A Minibinder Against a DUF5753 Domain-Containing Protein from Lentzea

The starting design was a 65-residue minibinder with two strands and two helices, set against a DUF5753 domain-containing protein from Lentzea. All structures and binding effects described here came from prediction rather than measurement.

Target sequence: MNVVHGLLQAPDYIPYVVHASSKLSADERPTVISNRIARQMTVLDGYRTVTIYMHEQALRLPVGSPEIMAEQYHHLLRLSVRPYLTIRVVPTAFGPHAGLAGDFDLLKFKKIPPIVYVESEGANVFLEDQPSVGLYDTALMSLGRAALDEAQTRKLITDIIGEEFQHGQVAEE

Starting binder sequence: MSDYLTVQIGDVELTIPESTSNESLDAIIDRYAGMAREAEREQGLDLAADKAALRDFRRALRKPQ

Predicted starting complex, target first:
Amino acid sequence: MNVVHGLLQAPDYIPYVVHASSKLSADERPTVISNRIARQMTVLDGYRTVTIYMHEQALRLPVGSPEIMAEQYHHLLRLSVRPYLTIRVVPTAFGPHAGLAGDFDLLKFKKIPPIVYVESEGANVFLEDQPSVGLYDTALMSLGRAALDEAQTRKLITDIIGEEFQHGQVAEE
Amino acid sequence: MSDYLTVQIGDVELTIPESTSNESLDAIIDRYAGMAREAEREQGLDLAADKAALRDFRRALRKPQ
């Protein structure tokens, strides 16, 4: 399920995402919810620069209720004006996300060579040679070309709010 | 296909998918620590602040057990 990025989830949105998880018992859910909120506060505390690339489908998938989604969209707009946080949406209109098959971690350093980490079934692979790192860096550049910039991202979110709530403000707060 | 997070942590830039496991995060950070120790030894660099910041970020991002 392609939901809003966990760091960007509004407090009232989080429970609906956690409750949809088939891997959690009812007793585990309150702790998972509170831990997600705590993680958001620590990561987005203003002491580090953060960029999040998020697929447009996350904005289009209804979660909870129209009121829950409306608060989620406004939450994203409030987050988007923080100087240390950049939110960039990858639009569905340009087809599938242009990333590499499979997930990877990339660590870049100012003073020492970069590394890529790929976890595949039963094996952990570090890639440190320049051609390999360059391949993954190129994949991230392609993601950056496909993604909307910050202003375009805000416009998409405000357009979605307009489409969902054609007149006036959301009825409840 | 995961959504990606890029974070600047001192002089280090970490890009990870939202799906990053605790094991993956530990692995790349531990590898950095080894590379940083070697650079400190061989090049006289002072990377203590970057290492500490990265370890603190690992704690902040870890999923509960």
């Amino acid at each position: 399920m392609n939901v809003v990025h966990g760091l960007l989830q509004a407090p009232d949105y989080i429970p609906y995402v956690v409750h949809a998880s088939s891997k959690l018992s009812a007793d585990e859910r309150p702790t998972v919810i509170s831990n997600r909120i705590a993680r958001q506060m620590t990561v987005l505390d203003g002491y580090r620069t953060v960029t999040i690339y998020m697929h447009e489908q996350a904005l289009r998938l209804p979660v909870g209720s129209p009121e829950i989604m409306a608060e989620q969209y406004h939450h994203l707009l409030r987050l988007s004006v923080r100087p240390y946080l950049t939110i960039r949406v990858v639009p569905t209109a340009f087809g599938p996300h242009a990333g590499l098959a499979g997930d990877f971690d990339l660590l870049k350093f100012k003073k020492i060579p970069p590394i890529v980490y790929v976890e595949s079934e039963g094996a952990n692979v570090f890639l440190e040679d320049q051609p390999s790192v360059g391949l993954y860096d190129t994949a991230l550049m392609s993601l950056g070309r496909a993604a909307l910039d910050e202003a375009q991202t805000r416009k998409l979110i405000t357009d979605i709010i307009g489409e969902e709530f054609q007149h006036g403000q959301v009825a409840e707060e | 296909m995961s959504d990606y997070l890029t974070v600047q942590i001192g002089d280090v830039e970490l890009t990870i998918p939202e799906s990053t496991s605790n094991e993956s995060l530990d692995a790349i950070i531990d590898r950095y620590a080894g590379m940083a120790r070697e650079a400190e030894r061989e090049q006289g660099l002072d990377l203590a602040a970057d290492k500490a910041a990265l370890r603190d970020f690992r704690r902040a991002l870890r999923k509960p057990q």

The binder's first strand paired, backbone to backbone, with the target's Thr49, Thr51 and Tyr53, and its second with the target's Leu106 and Lys108. Its first helix lay across a largely hydrophobic surface formed by the target's Leu107, Phe109, Ile115, Tyr117 and Phe126, with the acidic Asp105 and Glu128 alongside. Its second helix reached the target's Arg39, Val43 and Arg48.

Each design below was made from, and compared with, the best obtained up to that point, called the reference. Residues belong to the binder unless assigned to the target.

1. The takeaway for Asp50→Glu, in the second helix, was that predicted binding improved. Aspartate had made no steady contact, whereas glutamate packed against the target's Phe109, probably because its extra methylene gave it the reach. Elsewhere, Ser24 moved its hydrogen bond from the target's Glu119 to Asp105, Leu5 gained the target's Val50, and Phe57 lost the target's Val43. This design became the reference.

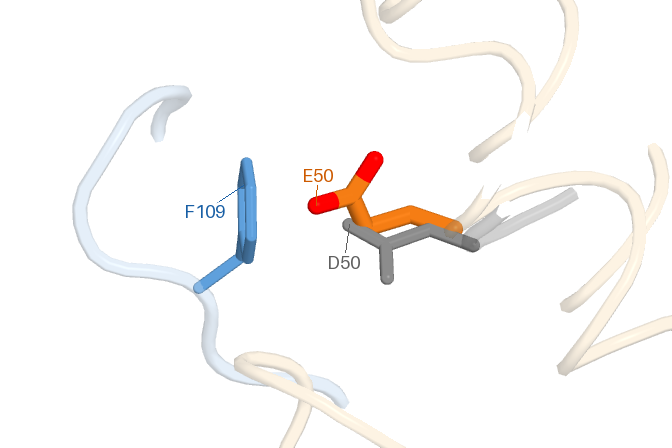
Asp50→Glu beside the target's Phe109, with the old side chain in gray, the new one in orange and target residues in blue. Only one of the repeated predictions is pictured each time, with dashes for its possible hydrogen bonds; a bond that most other predictions lack is treated as absent in the text.

2. With Ile28→Thr, in the first helix, predicted binding improved greatly relative to the reference. Isoleucine had rested against the target's Asp105, Leu106, Leu107 and Tyr117. Threonine kept only Asp105 and Leu107 but added a hydrogen bond to the aspartate. A small side chain with both a hydroxyl and a methyl group apparently suited this boundary between charged and hydrophobic surface. Among other shifts, Tyr32 gained a hydrogen bond to the backbone of the target's Ile112. Thr28 joined Glu50 in the reference.

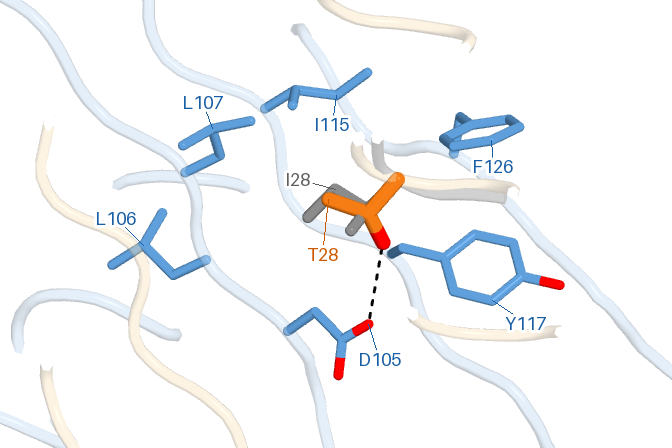
Ile28→Thr with the target's Asp105, Leu106, Leu107 and Tyr117.

3. The predicted effect of Glu18→Asp, Ser19→Pro and Ala36→Val together was strongly unfavorable, and no reliable pose emerged. In the loop after the second strand, Glu18 had packed on the target's His5 and hydrogen-bonded to its Gly6 backbone, while Ser19 had bonded to the target's Asp103. Aspartate has less reach and proline no hydroxyl, so both bonds may have suffered. Ala36, in the first helix, had only grazed the target. No single substitution could be blamed, and none was kept.

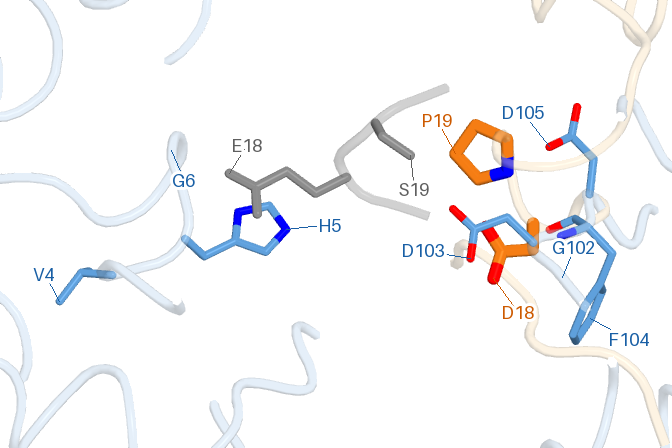
Glu18→Asp and Ser19→Pro laid onto the reference pose, near the target's His5, Gly6 and Asp103.

4. For Leu47→Ile, in the loop between the helices, the finding was that predicted binding deteriorated sharply. Leucine had packed on the target's Lys111; the variant could not be placed with confidence. Isoleucine has the same size but branches closer to the backbone, which may have disturbed the loop, although the one known contact hardly explained so large a loss.

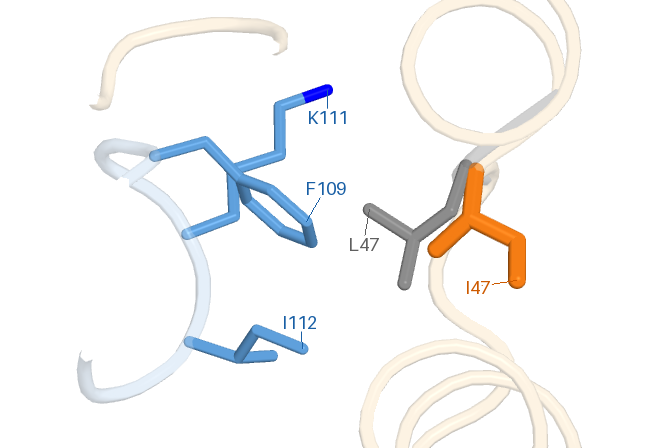
Leu47→Ile laid onto the reference pose, near the target's Phe109, Lys111 and Ile112.

5. Against the reference, Ala60→Trp in the second helix was computed to bind far less well. Alanine had scarcely met the target, and tryptophan did pack on the target's Thr42 and Val43. However, Leu61 lost the target's Val43 and Lys63 lost its Arg39. The large ring seemed to gain contact by displacing the end of the binder.

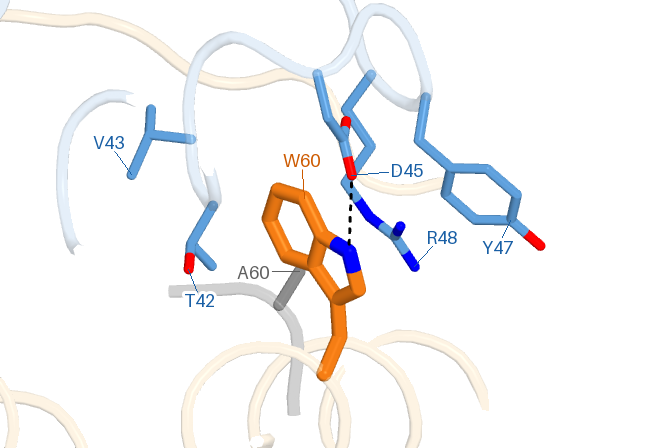
Ala60→Trp near the target's Thr42, Val43 and Arg48, with the old binder laid onto the new pose.

6. The expected effect of Val7→Gln, in the first strand, was highly unfavorable. Both side chains packed on the target's Arg48, but Leu61 lost its backbone hydrogen bond to the target's Arg39 and its contact with Val43, and Tyr32 lost its bond to the target's Ile112. A longer side chain may have fitted poorly here and shifted the binder's other contacts.

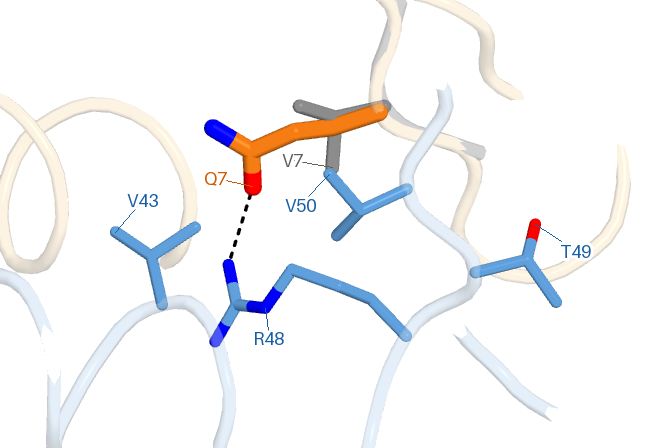
Val7→Gln with the target's Val43, Arg48, Thr49 and Val50.

7. The result for Glu18→Leu was a steep fall in predicted binding. No dependable pose was found. Leucine could in principle pack against the target's His5, but its side chain cannot form hydrogen bonds, which suggested that the loop needed glutamate's polar link to the target's Gly6 backbone.

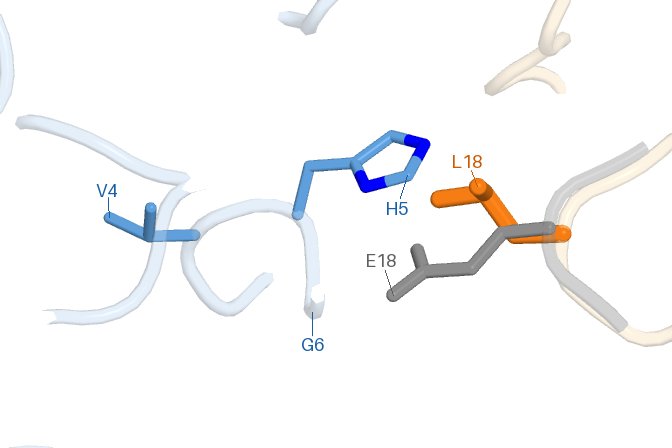
Glu18→Leu near the target's Val4, His5 and Gly6.

8. With Met1→Val, Thr15→Glu and Leu47→Phe, modelled binding dropped far below the reference, leaving the pose uncertain. The terminal Met1 had made a backbone hydrogen bond to the target's His55. Thr15, in the second strand, had paired with the target's Leu106 and packed on its Leu140, an unpromising neighborhood for a charge. Phenylalanine altered the loop residue that lay on the target's Lys111. These effects could not be separated.

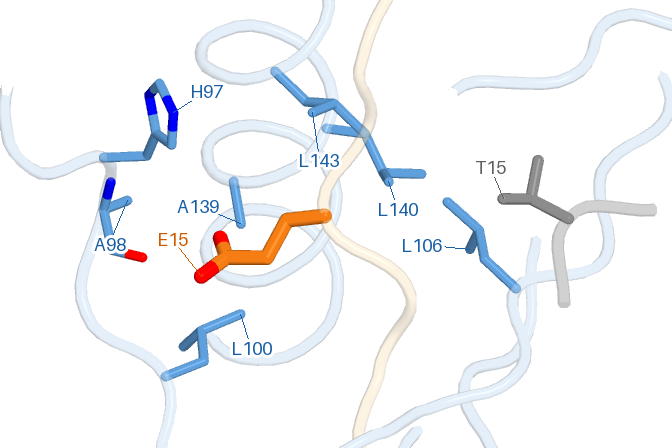
Thr15→Glu laid onto the reference pose, near the target's Leu106, Leu140 and Leu143.

9. Glu18→His had a markedly unfavorable effect on predicted binding. Again there was no trustworthy pose. Histidine can form hydrogen bonds, so polarity alone appeared insufficient. Glutamate's particular reach, flexibility and charge were probably what suited the site at the target's His5 and Gly6.

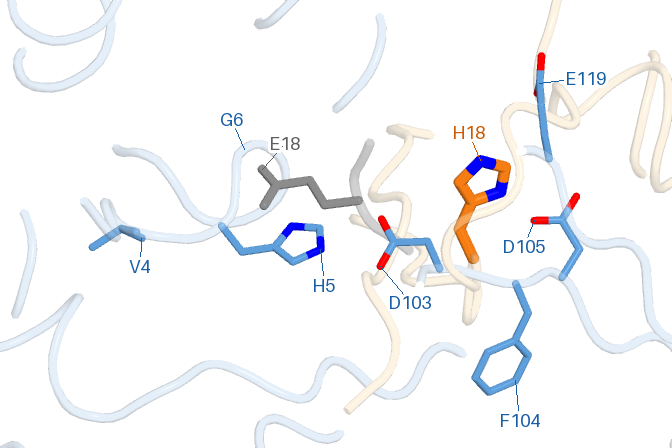
Glu18→His laid onto the reference pose, near the target's Val4, His5 and Gly6.

10. The takeaway for Ile9→Tyr, Ala27→Val and Thr28→His was that predicted binding deteriorated. In the first strand, residue 9 exchanged the target's Arg48 for Tyr47. In the first helix, Val27 lost alanine's contact with the target's Tyr117. His28 still hydrogen-bonded to the target's Asp105 but left its Leu107 for Tyr117 and Phe126. Ser24 and Tyr32 also lost hydrogen bonds to the target. Added bulk may have unseated the helix, though no substitution was isolated.

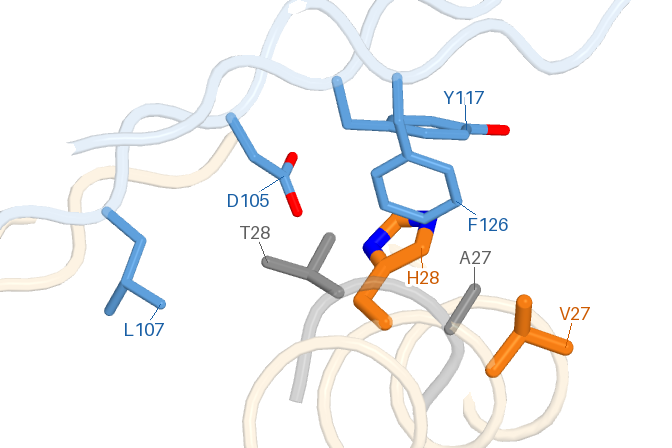
Thr28→His and Ala27→Val with the target's Asp105, Leu107, Tyr117 and Phe126.

11. Relative to the reference, Val7→Ile weakened predicted binding. Isoleucine packed on the target's Arg48 just as valine had, so the contacts did not explain the loss. Taken with the larger penalty for glutamine, the result suggested a strand position with little room, where a branched hydrophobic replacement was the less disruptive.

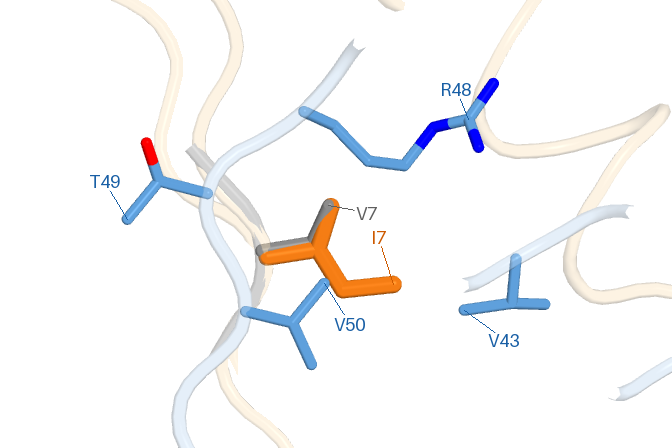
Val7→Ile with the target's Val43, Arg48, Thr49 and Val50.

12. The computed effect of Asp11→Ser, Asp56→Ser and Lys63→Tyr was severely unfavorable, with no convincing pose. Asp11, in the turn between the strands, had formed a salt bridge with the target's Lys110, and Asp56, in the second helix, another with the target's Arg48. Lys63, in the tail, had packed on the target's Arg39. Removing both acids was a plausible cause, but the tyrosine may also have contributed.

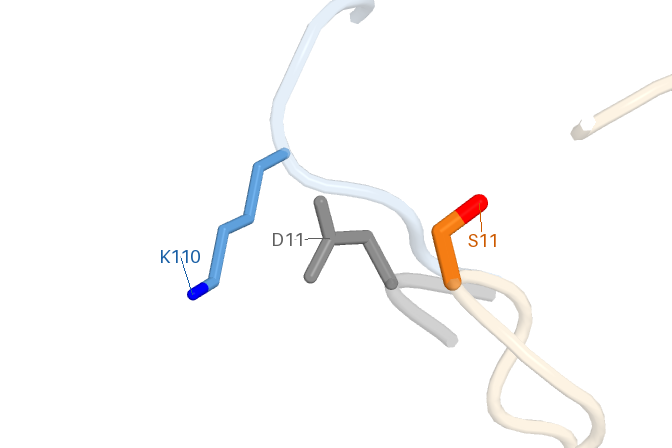
Asp11→Ser laid onto the reference pose, beside the target's Lys110.

13. For Arg31→Val, in the first helix, the finding was that predicted binding held about steady. Valine kept arginine's packing on the target's Ile115 and Phe126 but gave up the salt bridge to its Glu128. That bridge was apparently dispensable, or was offset by small rearrangements, such as Ala36 meeting the target's Phe109. The reference kept Arg31.

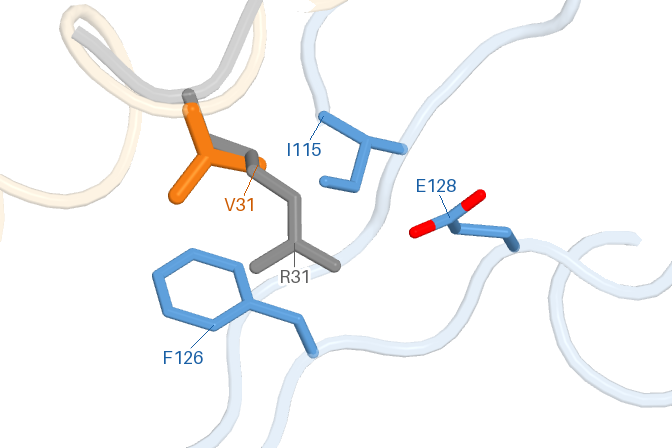
Arg31→Val with the target's Ile115, Phe126 and Glu128.

14. With Thr15→Pro, expected binding fell well short of the reference, and the pose could not be determined. Threonine had paired through its backbone with the target's Leu106 and packed on its Leu140. Proline lacks an amide hydrogen and restricts the backbone, so it probably broke the pairing of the second strand.

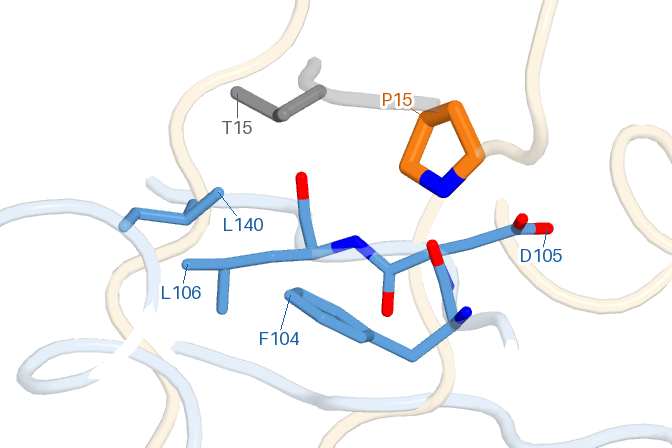
Thr15→Pro laid onto the reference pose, near the target's Leu106 and Leu140.

15. The predicted effect of Pro17→Glu, Leu45→Phe and Leu61→Val was very unfavorable, and no firm pose resulted. Pro17, ending the second strand, had packed on the target's Asp103, which glutamate might repel. Leu45, in the loop between the helices, had only brushed the target. Leu61 had bonded through its backbone to the target's Arg39 and packed on its Val43, perhaps beyond valine's reach. The individual contributions remained unknown.

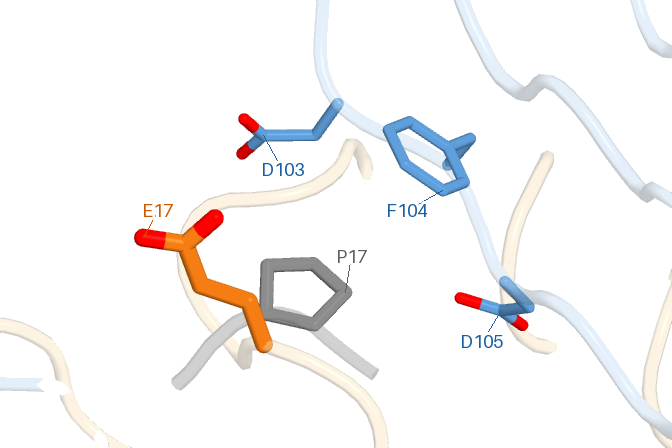
Pro17→Glu laid onto the reference pose, near the target's Asp103, Phe104 and Asp105.

16. The result for Ala27→Ser, Leu45→Ala and Leu47→Gly was a large decline in predicted binding. The model offered no secure placement. Serine put a hydroxyl where alanine had packed on the target's Tyr117, and the other substitutions stripped two leucines from the loop near the target's Lys111. The loop may have lost both packing and rigidity, but the three changes were not separated.

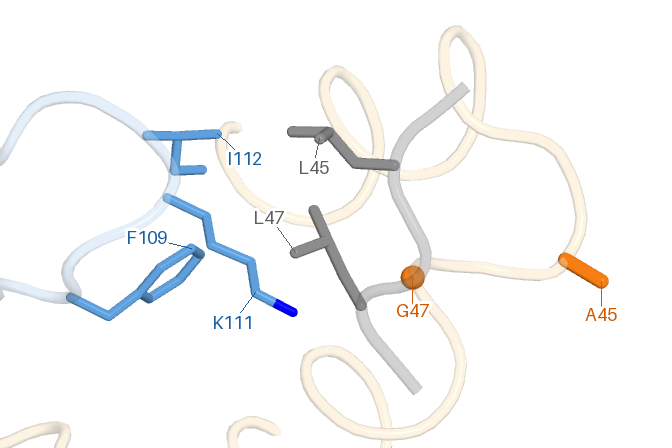
Leu47→Gly and Leu45→Ala laid onto the reference pose, near the target's Phe109, Lys111 and Ile112.

17. With Arg31→Tyr, Tyr32→Gln and Met35→Arg, all in the first helix, predicted binding improved on the reference. Tyr31 kept the packing on the target's Ile115 and Phe126 and replaced the salt bridge to Glu128 with a hydrogen bond. Gln32 touched less of the target than tyrosine had, but retained its Leu107, Phe109 and Ile115 and a bond to its Pro113 backbone. Met35 had simply packed on the target's Ile115; Arg35 instead bonded to the target's Pro113 and Pro114 backbone and took over the Glu128 salt bridge. This polar network probably outweighed the loss of a salt bridge between Glu50 and the target's Lys111. The credit belonged to the set, and all three were kept.

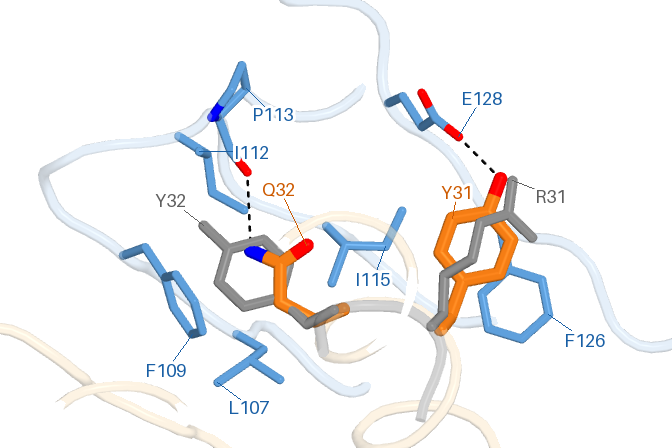
Tyr32→Gln and Arg31→Tyr with the target's Leu107, Phe109, Pro113, Ile115, Phe126 and Glu128.

Design 17 was the best overall, carrying Ile28→Thr, Arg31→Tyr, Tyr32→Gln, Met35→Arg and Asp50→Glu. It was predicted to bind far better than the starting design, with a confidently modelled interface.

Final binder sequence: MSDYLTVQIGDVELTIPESTSNESLDATIDYQAGRAREAEREQGLDLAAEKAALRDFRRALRKPQ

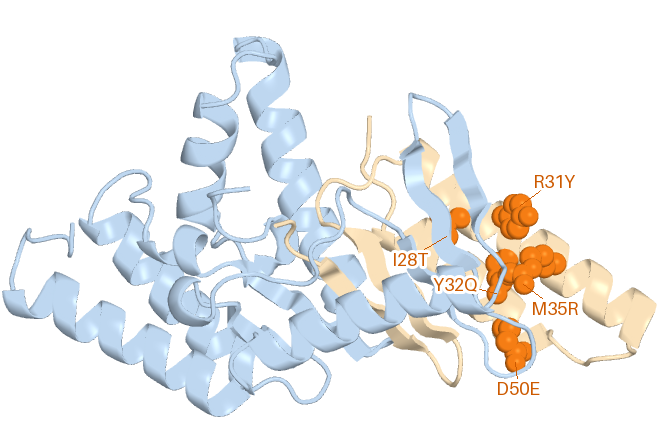
The final complex, with the target in pale blue, the binder in pale orange and side chains that differ from the start as orange spheres.

The predictions favored a binder that paired its strands with the target's Thr49 to Tyr53 and Leu106 to Lys108, and whose first helix covered the hydrophobic patch while bonding to its polar rim. That meant a small hydroxyl-bearing residue at 28 for the target's Asp105, a side chain at 31 able to pack on the target's Ile115 and Phe126, and hydrogen-bond donors at 32 and 35 for the backbone around the target's Pro113, with arginine at 35 also reaching Glu128. Glutamate was preferred at 50, against the target's Phe109, and at 18, against its His5 and Gly6. Valine at 7 and leucine at 47 were best left alone. On weaker evidence, so were the acids at 11 and 56.

The predictions disfavored proline in the paired strand at 15, larger side chains at 7, tryptophan at 60, and nonpolar or ring-shaped replacements at 18. In these models, the target rewarded well-placed polar groups beside existing packing more than added bulk.